# A minibinder on the surface of shikimate kinase

Let us begin with the surface our binder covers on a bacterial shikimate kinase. Helices and loops of the target present a hydrophobic patch of tryptophan, methionine and phenylalanine, with charged side chains close by. Against it sits a minibinder of 75 residues.

Here is the target: MVDIAWQSACFAILGNAGSGKSTLARWLASRLNAAILDLDTVAWLPGSEALRRAEADSREAVASFCRSHERWIVEGCYPGLIGEALSFKPRLIFLNPGEAQCLAHCRQRPWEAHKYDTPQAQDRQLPMLLDWVRGYYSRDDEFSLAAHRACFKSYRGPKAAFSSPLDLESSPQSLLDHLLRGDGALASQSSSEKKLSA

And here is the starting design: ELSLELTVERKEGEKVSDYLKSIISEAEKLAEENKGKKGSVRITLKNGDFVKSINLPFEELNKQLIYAYYYKIFF

Computed backbone of the complex, before any changes:
Amino acid sequence: MVDIAWQSACFAILGNAGSGKSTLARWLASRLNAAILDLDTVAWLPGSEALRRAEADSREAVASFCRSHERWIVEGCYPGLIGEALSFKPRLIFLNPGEAQCLAHCRQRPWEAHKYDTPQAQDRQLPMLLDWVRGYYSRDDEFSLAAHRACFKSYRGPKAAFSSPLDLESSPQSLLDHLLRGDGALASQSSSEKKLSA
Amino acid sequence: ELSLELTVERKEGEKVSDYLKSIISEAEKLAEENKGKKGSVRITLKNGDFVKSINLPFEELNKQLIYAYYYKIFF
Repeated sequence: MVDIAWQSACFAILGNAGSGKSTLARWLASRLNAAILDLDTVAWLPGSEALRRAEADSREAVASFCRSHERWIVEGCYPGLIGEALSFKPRLIFLNPGEAQCLAHCRQRPWEAHKYDTPQAQDRQLPMLLDWVRGYYSRDDEFSLAAHRACFKSYRGPKAAFSSPLDLESSPQSLLDHLLRGDGALASQSSSEKKLSA
Repeated sequence: ELSLELTVERKEGEKVSDYLKSIISEAEKLAEENKGKKGSVRITLKNGDFVKSINLPFEELNKQLIYAYYYKIFF
């Protein structure tokens, strides 16, 4: 029996806001007993005022995390910080379910009491959040589809890109086995959108 | 050490891409005008009743960091 995927089960998950990165990370972590790093937590200094951390410090925080855990998942929208995690040769997942799904997921966000005093305050910000999410598909900054595609294309290790939402419920072991292979070519998923754009 | 303020209001119907371009344009102008000086600018983003401010040192007034700060305000 060859079960090599469990011995080296480390993942980097890249995608737009609303693409399902955090949900997939938690799903994988519970099945792999893996630690999660949310890149939002290392891109900025802690505290009530947002202060951007120096790039070298953020990269070192990522590297330290990857060295400190046998099994890990790094997720975020920062190609540079994803790239730091990729130097550890994990599996790369690119979640690209499309604009409609990202917008729907963002509209369904629970109240984030650490950012907003009330749910109504959060709701008032929703139009600008959605405008940012729509911009993913046309901008050329680090948070854009173009930047994420470039990051995905450049990685030579095991990887998979998904152009529709993942079904985490119907066949969880089959999905897990597919993600652990990281080739995206298998048709064991019923989705017709499993083509890699690399 | 200089302490400047910049307020950029999103116009009714303005696309996010155009709004971000105007923020970047204003920020780069301030960076060039204060080249070689020590200081920071408080950038205030306004969209109707939505108002948020970020304090940036002059050396961080670039396109990539403006996109990052805009993201951070909302996420």

The binder's second helix supplies most of the starting interface, reaching from the target's Trp44 and Phe143 to its Met128 and Trp132. The first helix and two strands also contribute. Every structure and outcome we discuss is computed, and none has been checked by experiment. Each trial mutates the best design so far, which we call the reference.

## Trial 1: Y67K + F75W

Judged against the reference, Y67K + F75W confers diminished predicted binding. In the binder's second helix, Tyr67 rests on target Trp132, Arg139 and Asp141, while the terminal Phe75 meets target Ala17, Leu129 and Trp132. The mutant cannot be placed reliably, so either the lost ring or the bulkier terminus could be responsible.

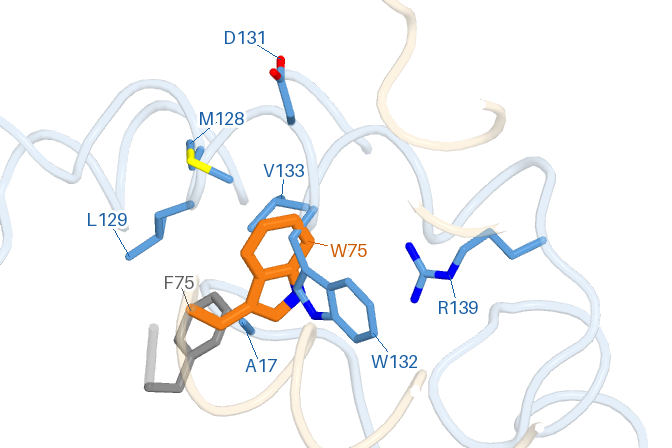
F75W is overlaid on the earlier pose, with the old side chain gray, the new one orange, and target residues including Ala17, Leu129 and Trp132 blue. These views use one predicted model apiece and draw its polar contacts as dashes; only those that persist from model to model count as bonds in the text.

## Trial 2: Y67E

Next comes Y67E, and relative to the reference, predicted binding deteriorates. Again the pose is uncertain. Glutamate gives up the ring that lies against target Trp132 and would bring a negative charge near target Asp141, both plausible costs.

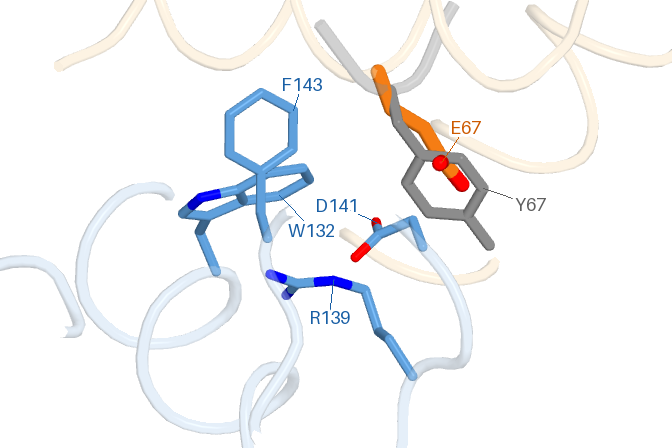
Y67E is shown with target Trp132, Arg139, Asp141 and Phe143.

## Trial 3: Y70R + F74M

With Y70R + F74M, the binder is predicted to hold the target more loosely. Both original rings project from the second helix onto target Met128, and Tyr70 also reaches target Trp132. No dependable pose emerges without them. The patch probably prefers aromatic cover, though we cannot separate the mutations.

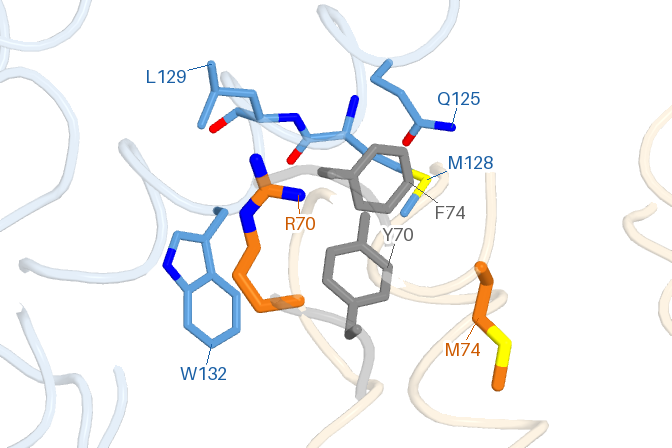
Y70R + F74M appears beside target Gln125, Met128 and Trp132.

## Trial 4: L20S + Y71F

Given L20S + Y71F, we would expect diminished binding. Leu20, in the binder's first helix, touches target Trp132, and Tyr71, in the second, lies against target Cys77, Trp132 and Phe143. The mutant's placement is unresolved, and the loss of either leucine's bulk or tyrosine's hydroxyl might matter.

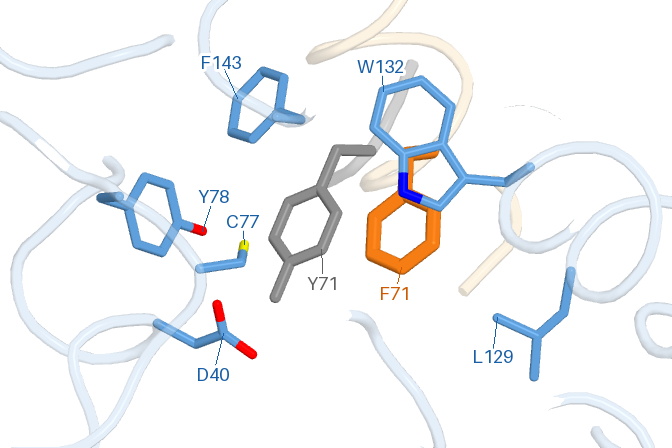
Y71F is shown among target Asp40, Cys77, Trp132 and Phe143.

## Trial 5: V16P + I54F

Computed against the reference, V16P + I54F is strongly positive for binding. In the binder's first helix, Val16 touches target Asp131, and proline adds target Met128. On the third strand, Ile54 has no stable contact, and phenylalanine only grazes target Glu49 and Ala50. Hydrogen bonds also appear from binder Ser17, Gln64 and Phe74 to target Asp131, Glu142 and Tyr116, respectively.

Proline may steady the helix and phenylalanine may firm up the fold, but neither earns the credit alone. Both go forward in the new reference.

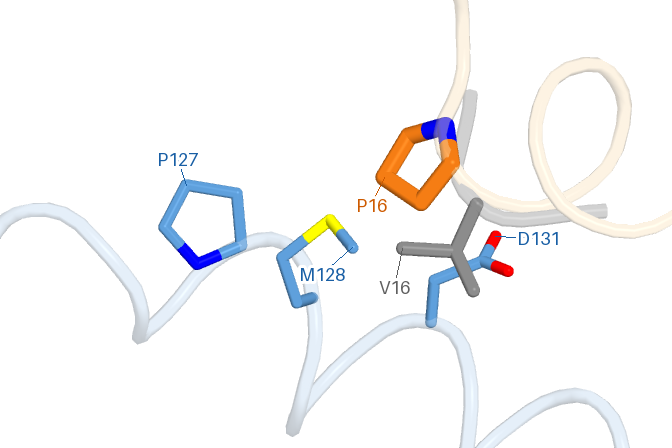
V16P is shown near target Pro127, Met128 and Asp131, with the old binder overlaid on the new pose.

## Trial 6: Y19L + D49Y

The Y19L + D49Y mutant is predicted to bind far less avidly than the reference. Binder Tyr19, in the first helix, leans on target Met128, while Asp49, in a loop, brushes target Arg124. With no trustworthy pose for the mutant, we can only suspect lost aromatic packing, lost charge attraction, or both.

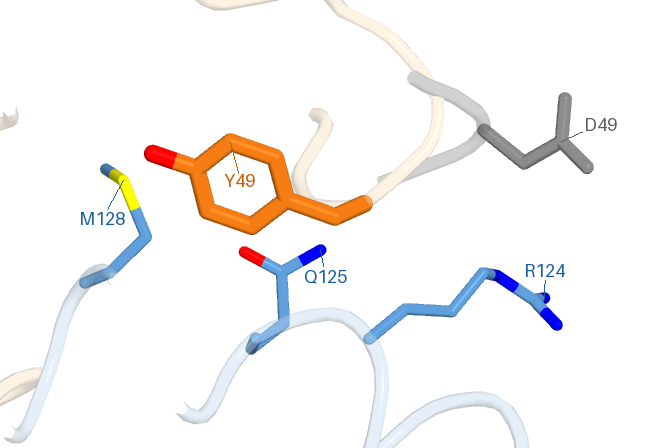
D49Y is overlaid on the earlier pose beside target Arg124, Gln125 and Met128.

## Trial 7: S17N + Y67W

Set against the reference, S17N + Y67W confers greatly diminished predicted binding. Binder position 17, in the first helix, keeps its backbone hydrogen bond to target Asp131. Trp67 still meets target Arg139 and Asp141 but loses Trp132, and hydrogen bonds from binder Asn47, Gln64 and Phe74 disappear. The larger ring may fit poorly, although the asparagine could share the blame.

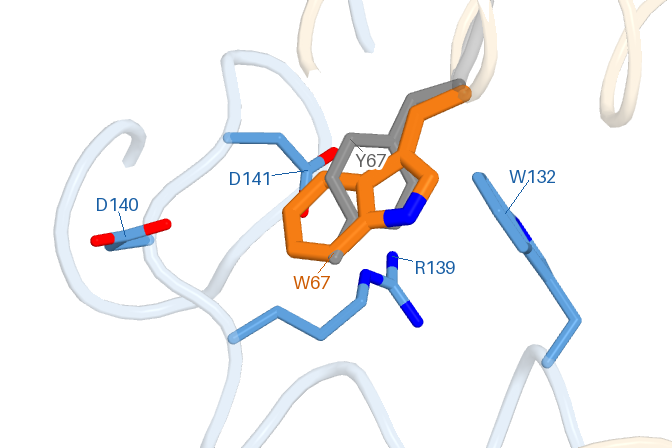
Y67W appears with target Trp132, Arg139, Asp140 and Asp141.

## Trial 8: F75V

Now take F75V: relative to the reference, predicted binding improves. The binder's terminal phenylalanine touches target Met128, Leu129 and Trp132. Valine keeps the latter two, and its backbone forms a hydrogen bond with target Arg109. A smaller hydrophobic group may let the chain end settle, apparently outweighing the hydrogen bonds lost at binder Gln64 and Phe74. F75V joins the reference.

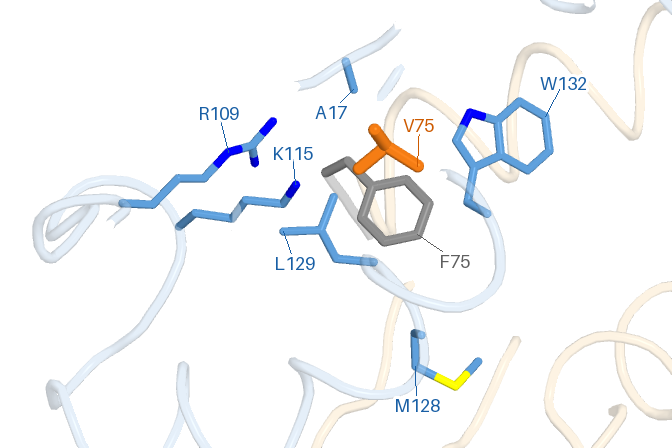
F75V is shown with target Arg109, Met128, Leu129 and Trp132.

## Trial 9: K72Y

Once it carries K72Y, the binder is predicted to bind more loosely. Lys72, in the second helix, lies against target Trp44, whereas tyrosine meets target Gln125 and Met128 in a shifted pose. Other contacts form, but binder Lys63 loses its salt bridge to target Asp140, and binder Ser17 its hydrogen bond. The new arrangement seems a poor trade.

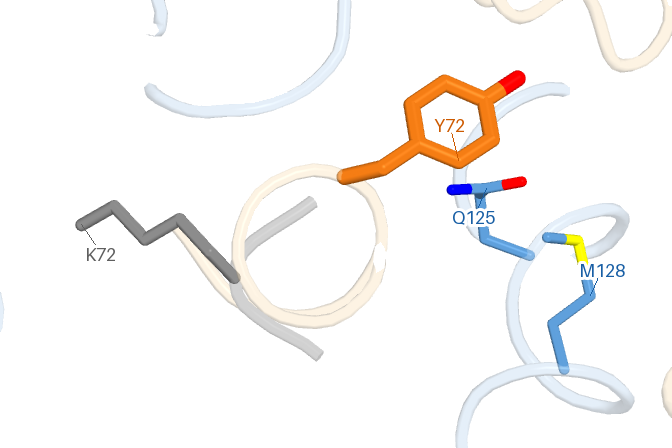
K72Y appears near target Gln125 and Met128, with the old binder overlaid on the new pose.

## Trial 10: Y69Q + Y70M

Given Y69Q + Y70M, the expectation is weaker binding. Tyr69, in the binder's second helix, covers target Trp44, Ala50 and Arg52; glutamine keeps Trp44 and moves a hydrogen bond from the backbone of Arg52 to that of Ala50. Binder Met70 retains target Trp132 but lets go of Met128, as does binder Arg10. Thinner hydrophobic cover at either site could explain the result.

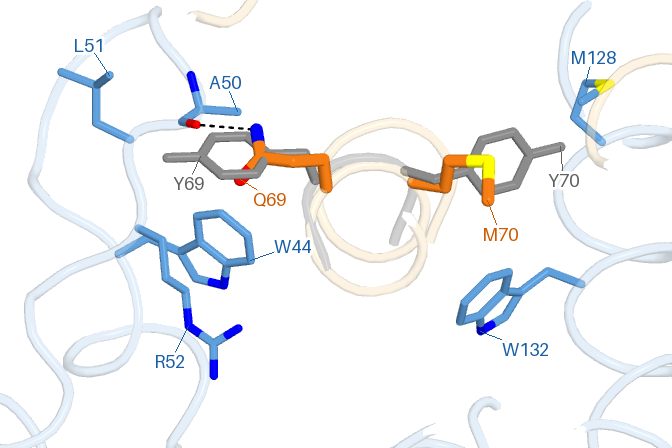
Y69Q + Y70M is shown with target Trp44, Arg52, Met128 and Trp132.

## Trial 11: R42L + Q64R

For R42L + Q64R, computed binding is essentially flat against the reference. Leu42, on the binder's second strand, gives up a salt bridge to target Glu49. Arg64, in the second helix, replaces a hydrogen bond to target Glu142 with salt bridges to Glu55 and Glu142, but approaches the target's positive Arg52. Gains and losses may cancel, and the reference stays.

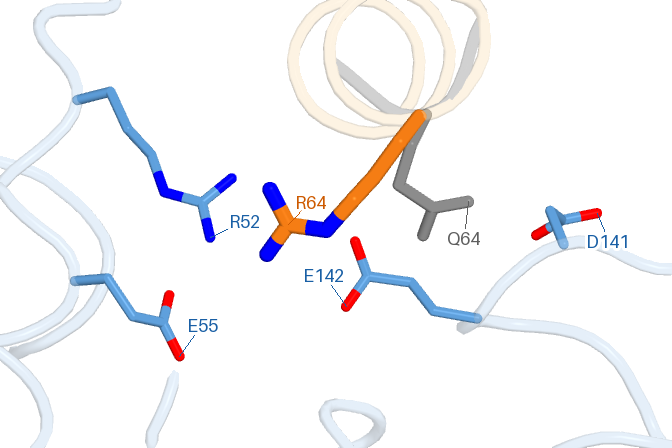
Q64R appears among target Arg52, Glu55 and Glu142.

## Trial 12: F54K

The F54K mutant is expected to bind far less avidly than the reference, and it cannot be placed with confidence. Binder Phe54 only skims target Ala50, so direct contacts do not explain this. Perhaps the ring supports the binder's own fold in a way a charged chain cannot.

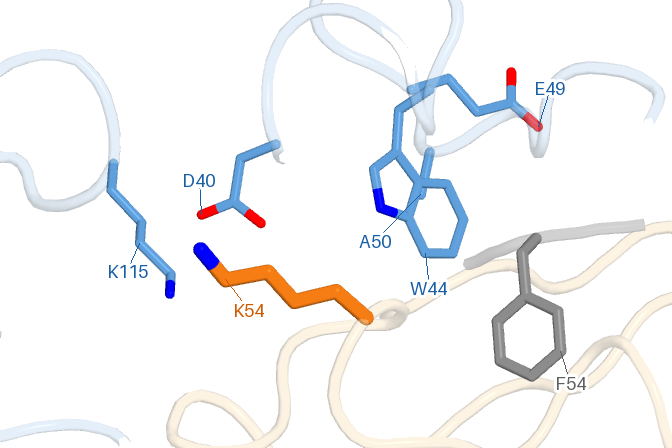
F54K is overlaid on the earlier pose near target Trp44, Glu49 and Ala50.

## Trial 13: P16S + K63A

Compared with the reference, P16S + K63A confers diminished modelled binding. Binder Ser16 trades proline's packing against target Met128 and Asp131 for hydrogen bonds to Asp131, while neighboring Ser17 loses its own. In the second helix, Ala63 cannot keep the salt bridge to target Asp140. Either mutation could be costly.

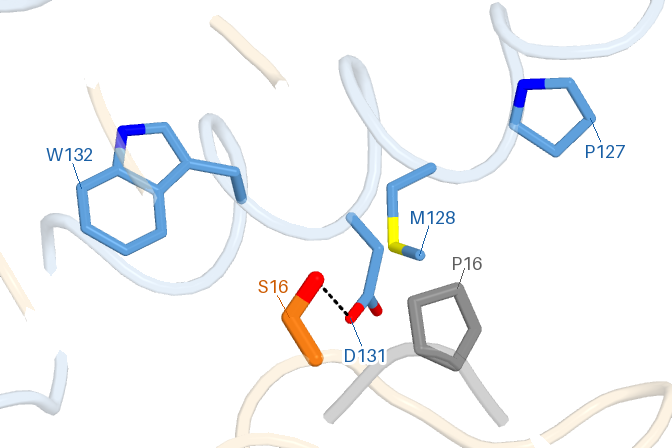
P16S is shown beside target Pro127, Met128 and Asp131.

## Trial 14: F54H

We turn to F54H, where predicted binding deteriorates sharply relative to the reference. No reliable pose appears, and the original glancing contact with target Ala50 again explains little. Histidine keeps a ring but is more polar, which suggests that binder position 54 needs hydrophobic character.

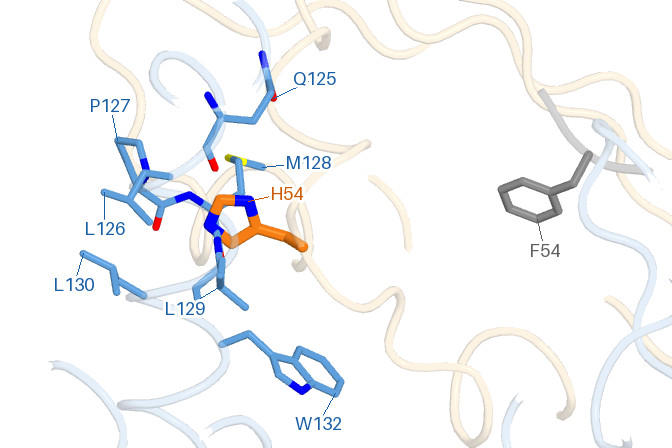
F54H is overlaid on the earlier pose, with target Gln125, Met128 and Trp132 among the residues drawn.

## Trial 15: S17F + Y69I

With S17F + Y69I in place, the binder is predicted to bind about as before. Its Phe17 keeps the backbone bond to target Asp131 and adds packing against Arg139. Ile69 retains only target Trp44, but binder Leu65 now covers target Arg52. Such compensation may explain the tie, and neither mutation goes forward.

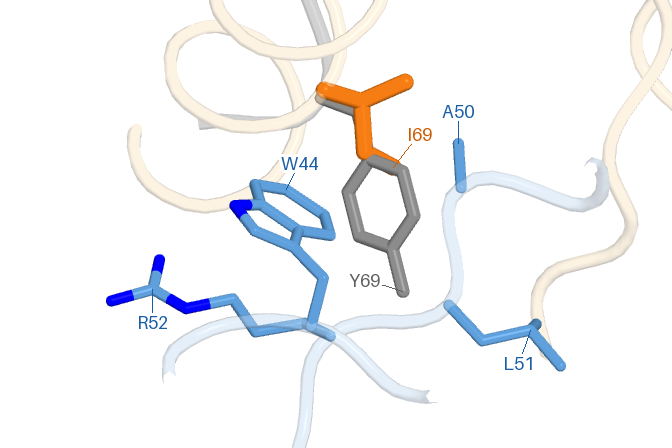
Y69I appears with target Trp44, Ala50 and Arg52.

## Trial 16: Y70G

Given Y70G, we would expect much weaker binding. Binder Tyr70 spans target Met128 and Trp132, whereas glycine scarcely reaches Trp132. Polar links to target Asp40, Arg109 and Asp140 vanish too. Glycine probably both leaves a gap and loosens the second helix.

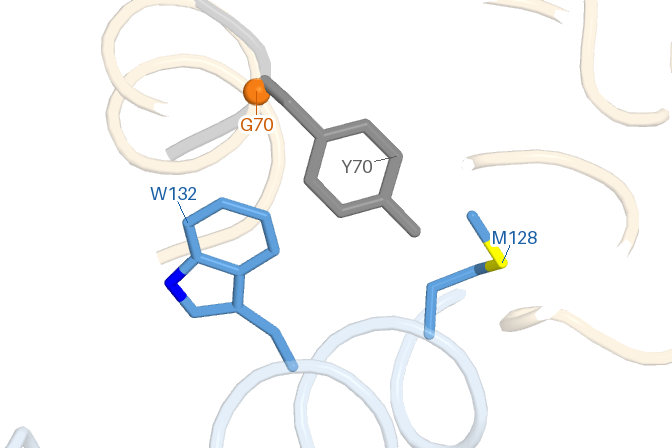
Y70G is shown against target Met128 and Trp132.

## Trial 17: Y69I + Y71R

Computed against the reference, Y69I + Y71R comes out roughly level for binding. Binder Ile69 again keeps only target Trp44. In the reference, binder Tyr71 hydrogen-bonds to target Asp40; arginine makes a salt bridge there, bonds to target Tyr78, and still lies along Cys77, Trp132 and Phe143. Its long chain and polar tip appear to cover both of tyrosine's roles. The reference is unchanged.

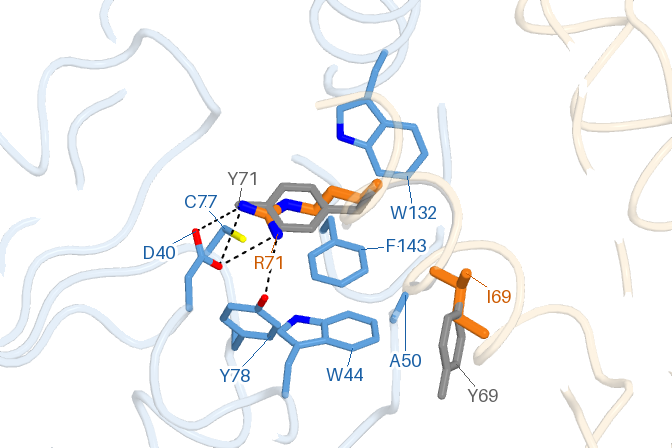
Y69I + Y71R appears among target Asp40, Trp44, Tyr78 and Trp132.

## Trial 18: A68I

The A68I mutant is predicted to bind far less avidly than the reference. Ala68, in the binder's second helix, nestles against target Trp44 and Phe143. Isoleucine holds no lasting contact, the pose shifts, and links to target Asp131 and Asp140 break. The likely reading is that a branched side chain has no room here.

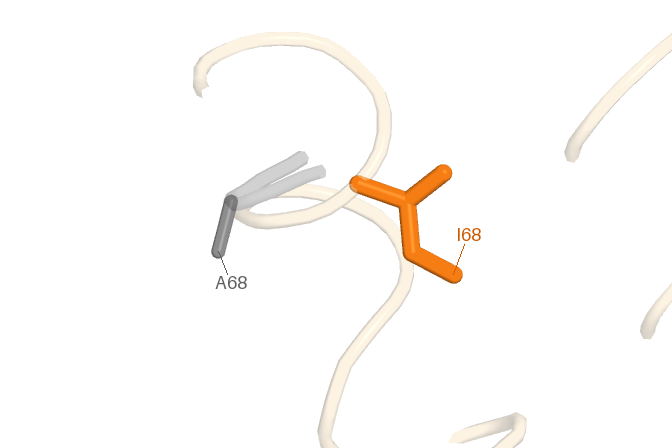
A68I is shown with the old binder overlaid on the new pose and no target residue near enough to draw.

## What this target wants from a binder

The best design overall carries V16P + I54F + F75V. Its predicted binding is far better than the start's, and its interface is modelled with confidence.

Here is its sequence: ELSLELTVERKEGEKPSDYLKSIISEAEKLAEENKGKKGSVRITLKNGDFVKSFNLPFEELNKQLIYAYYYKIFV

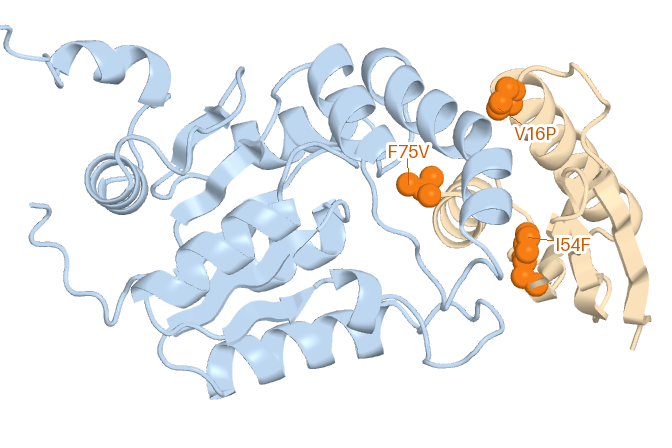
The whole final complex has the target in pale blue, the binder in pale orange, and the side chains of V16P + I54F + F75V as orange spheres.

The predictions favor an aromatic helix face over target Met128 and Trp132, built from binder Tyr67, Tyr70 and Phe74, with single mutations supporting the two tyrosines. Binder Tyr19 and Leu20 flank this face. They also favor a small Ala68 against target Trp44 and Phe143, Lys72 alongside that tryptophan, and a compact valine at the binder's end. Binder Pro16 and Phe54 are favored as a pair, with position 54 kept hydrophobic even though it hardly meets the target.

Around this core, the modelled binder pairs Arg42, Asp49 and Lys63 with target Glu49, Arg124 and Asp140, respectively. There is some latitude at binder positions 17, 42, 64, 69 and 71, though we see it only in paired mutations. Position 71 seems suited to a side chain that packs well and offers a polar tip to target Asp40.

What the predictions disfavor is charge at binder position 67, a polar residue at 54, added bulk at 68, tyrosine at 72, and stripping the side chain from 70.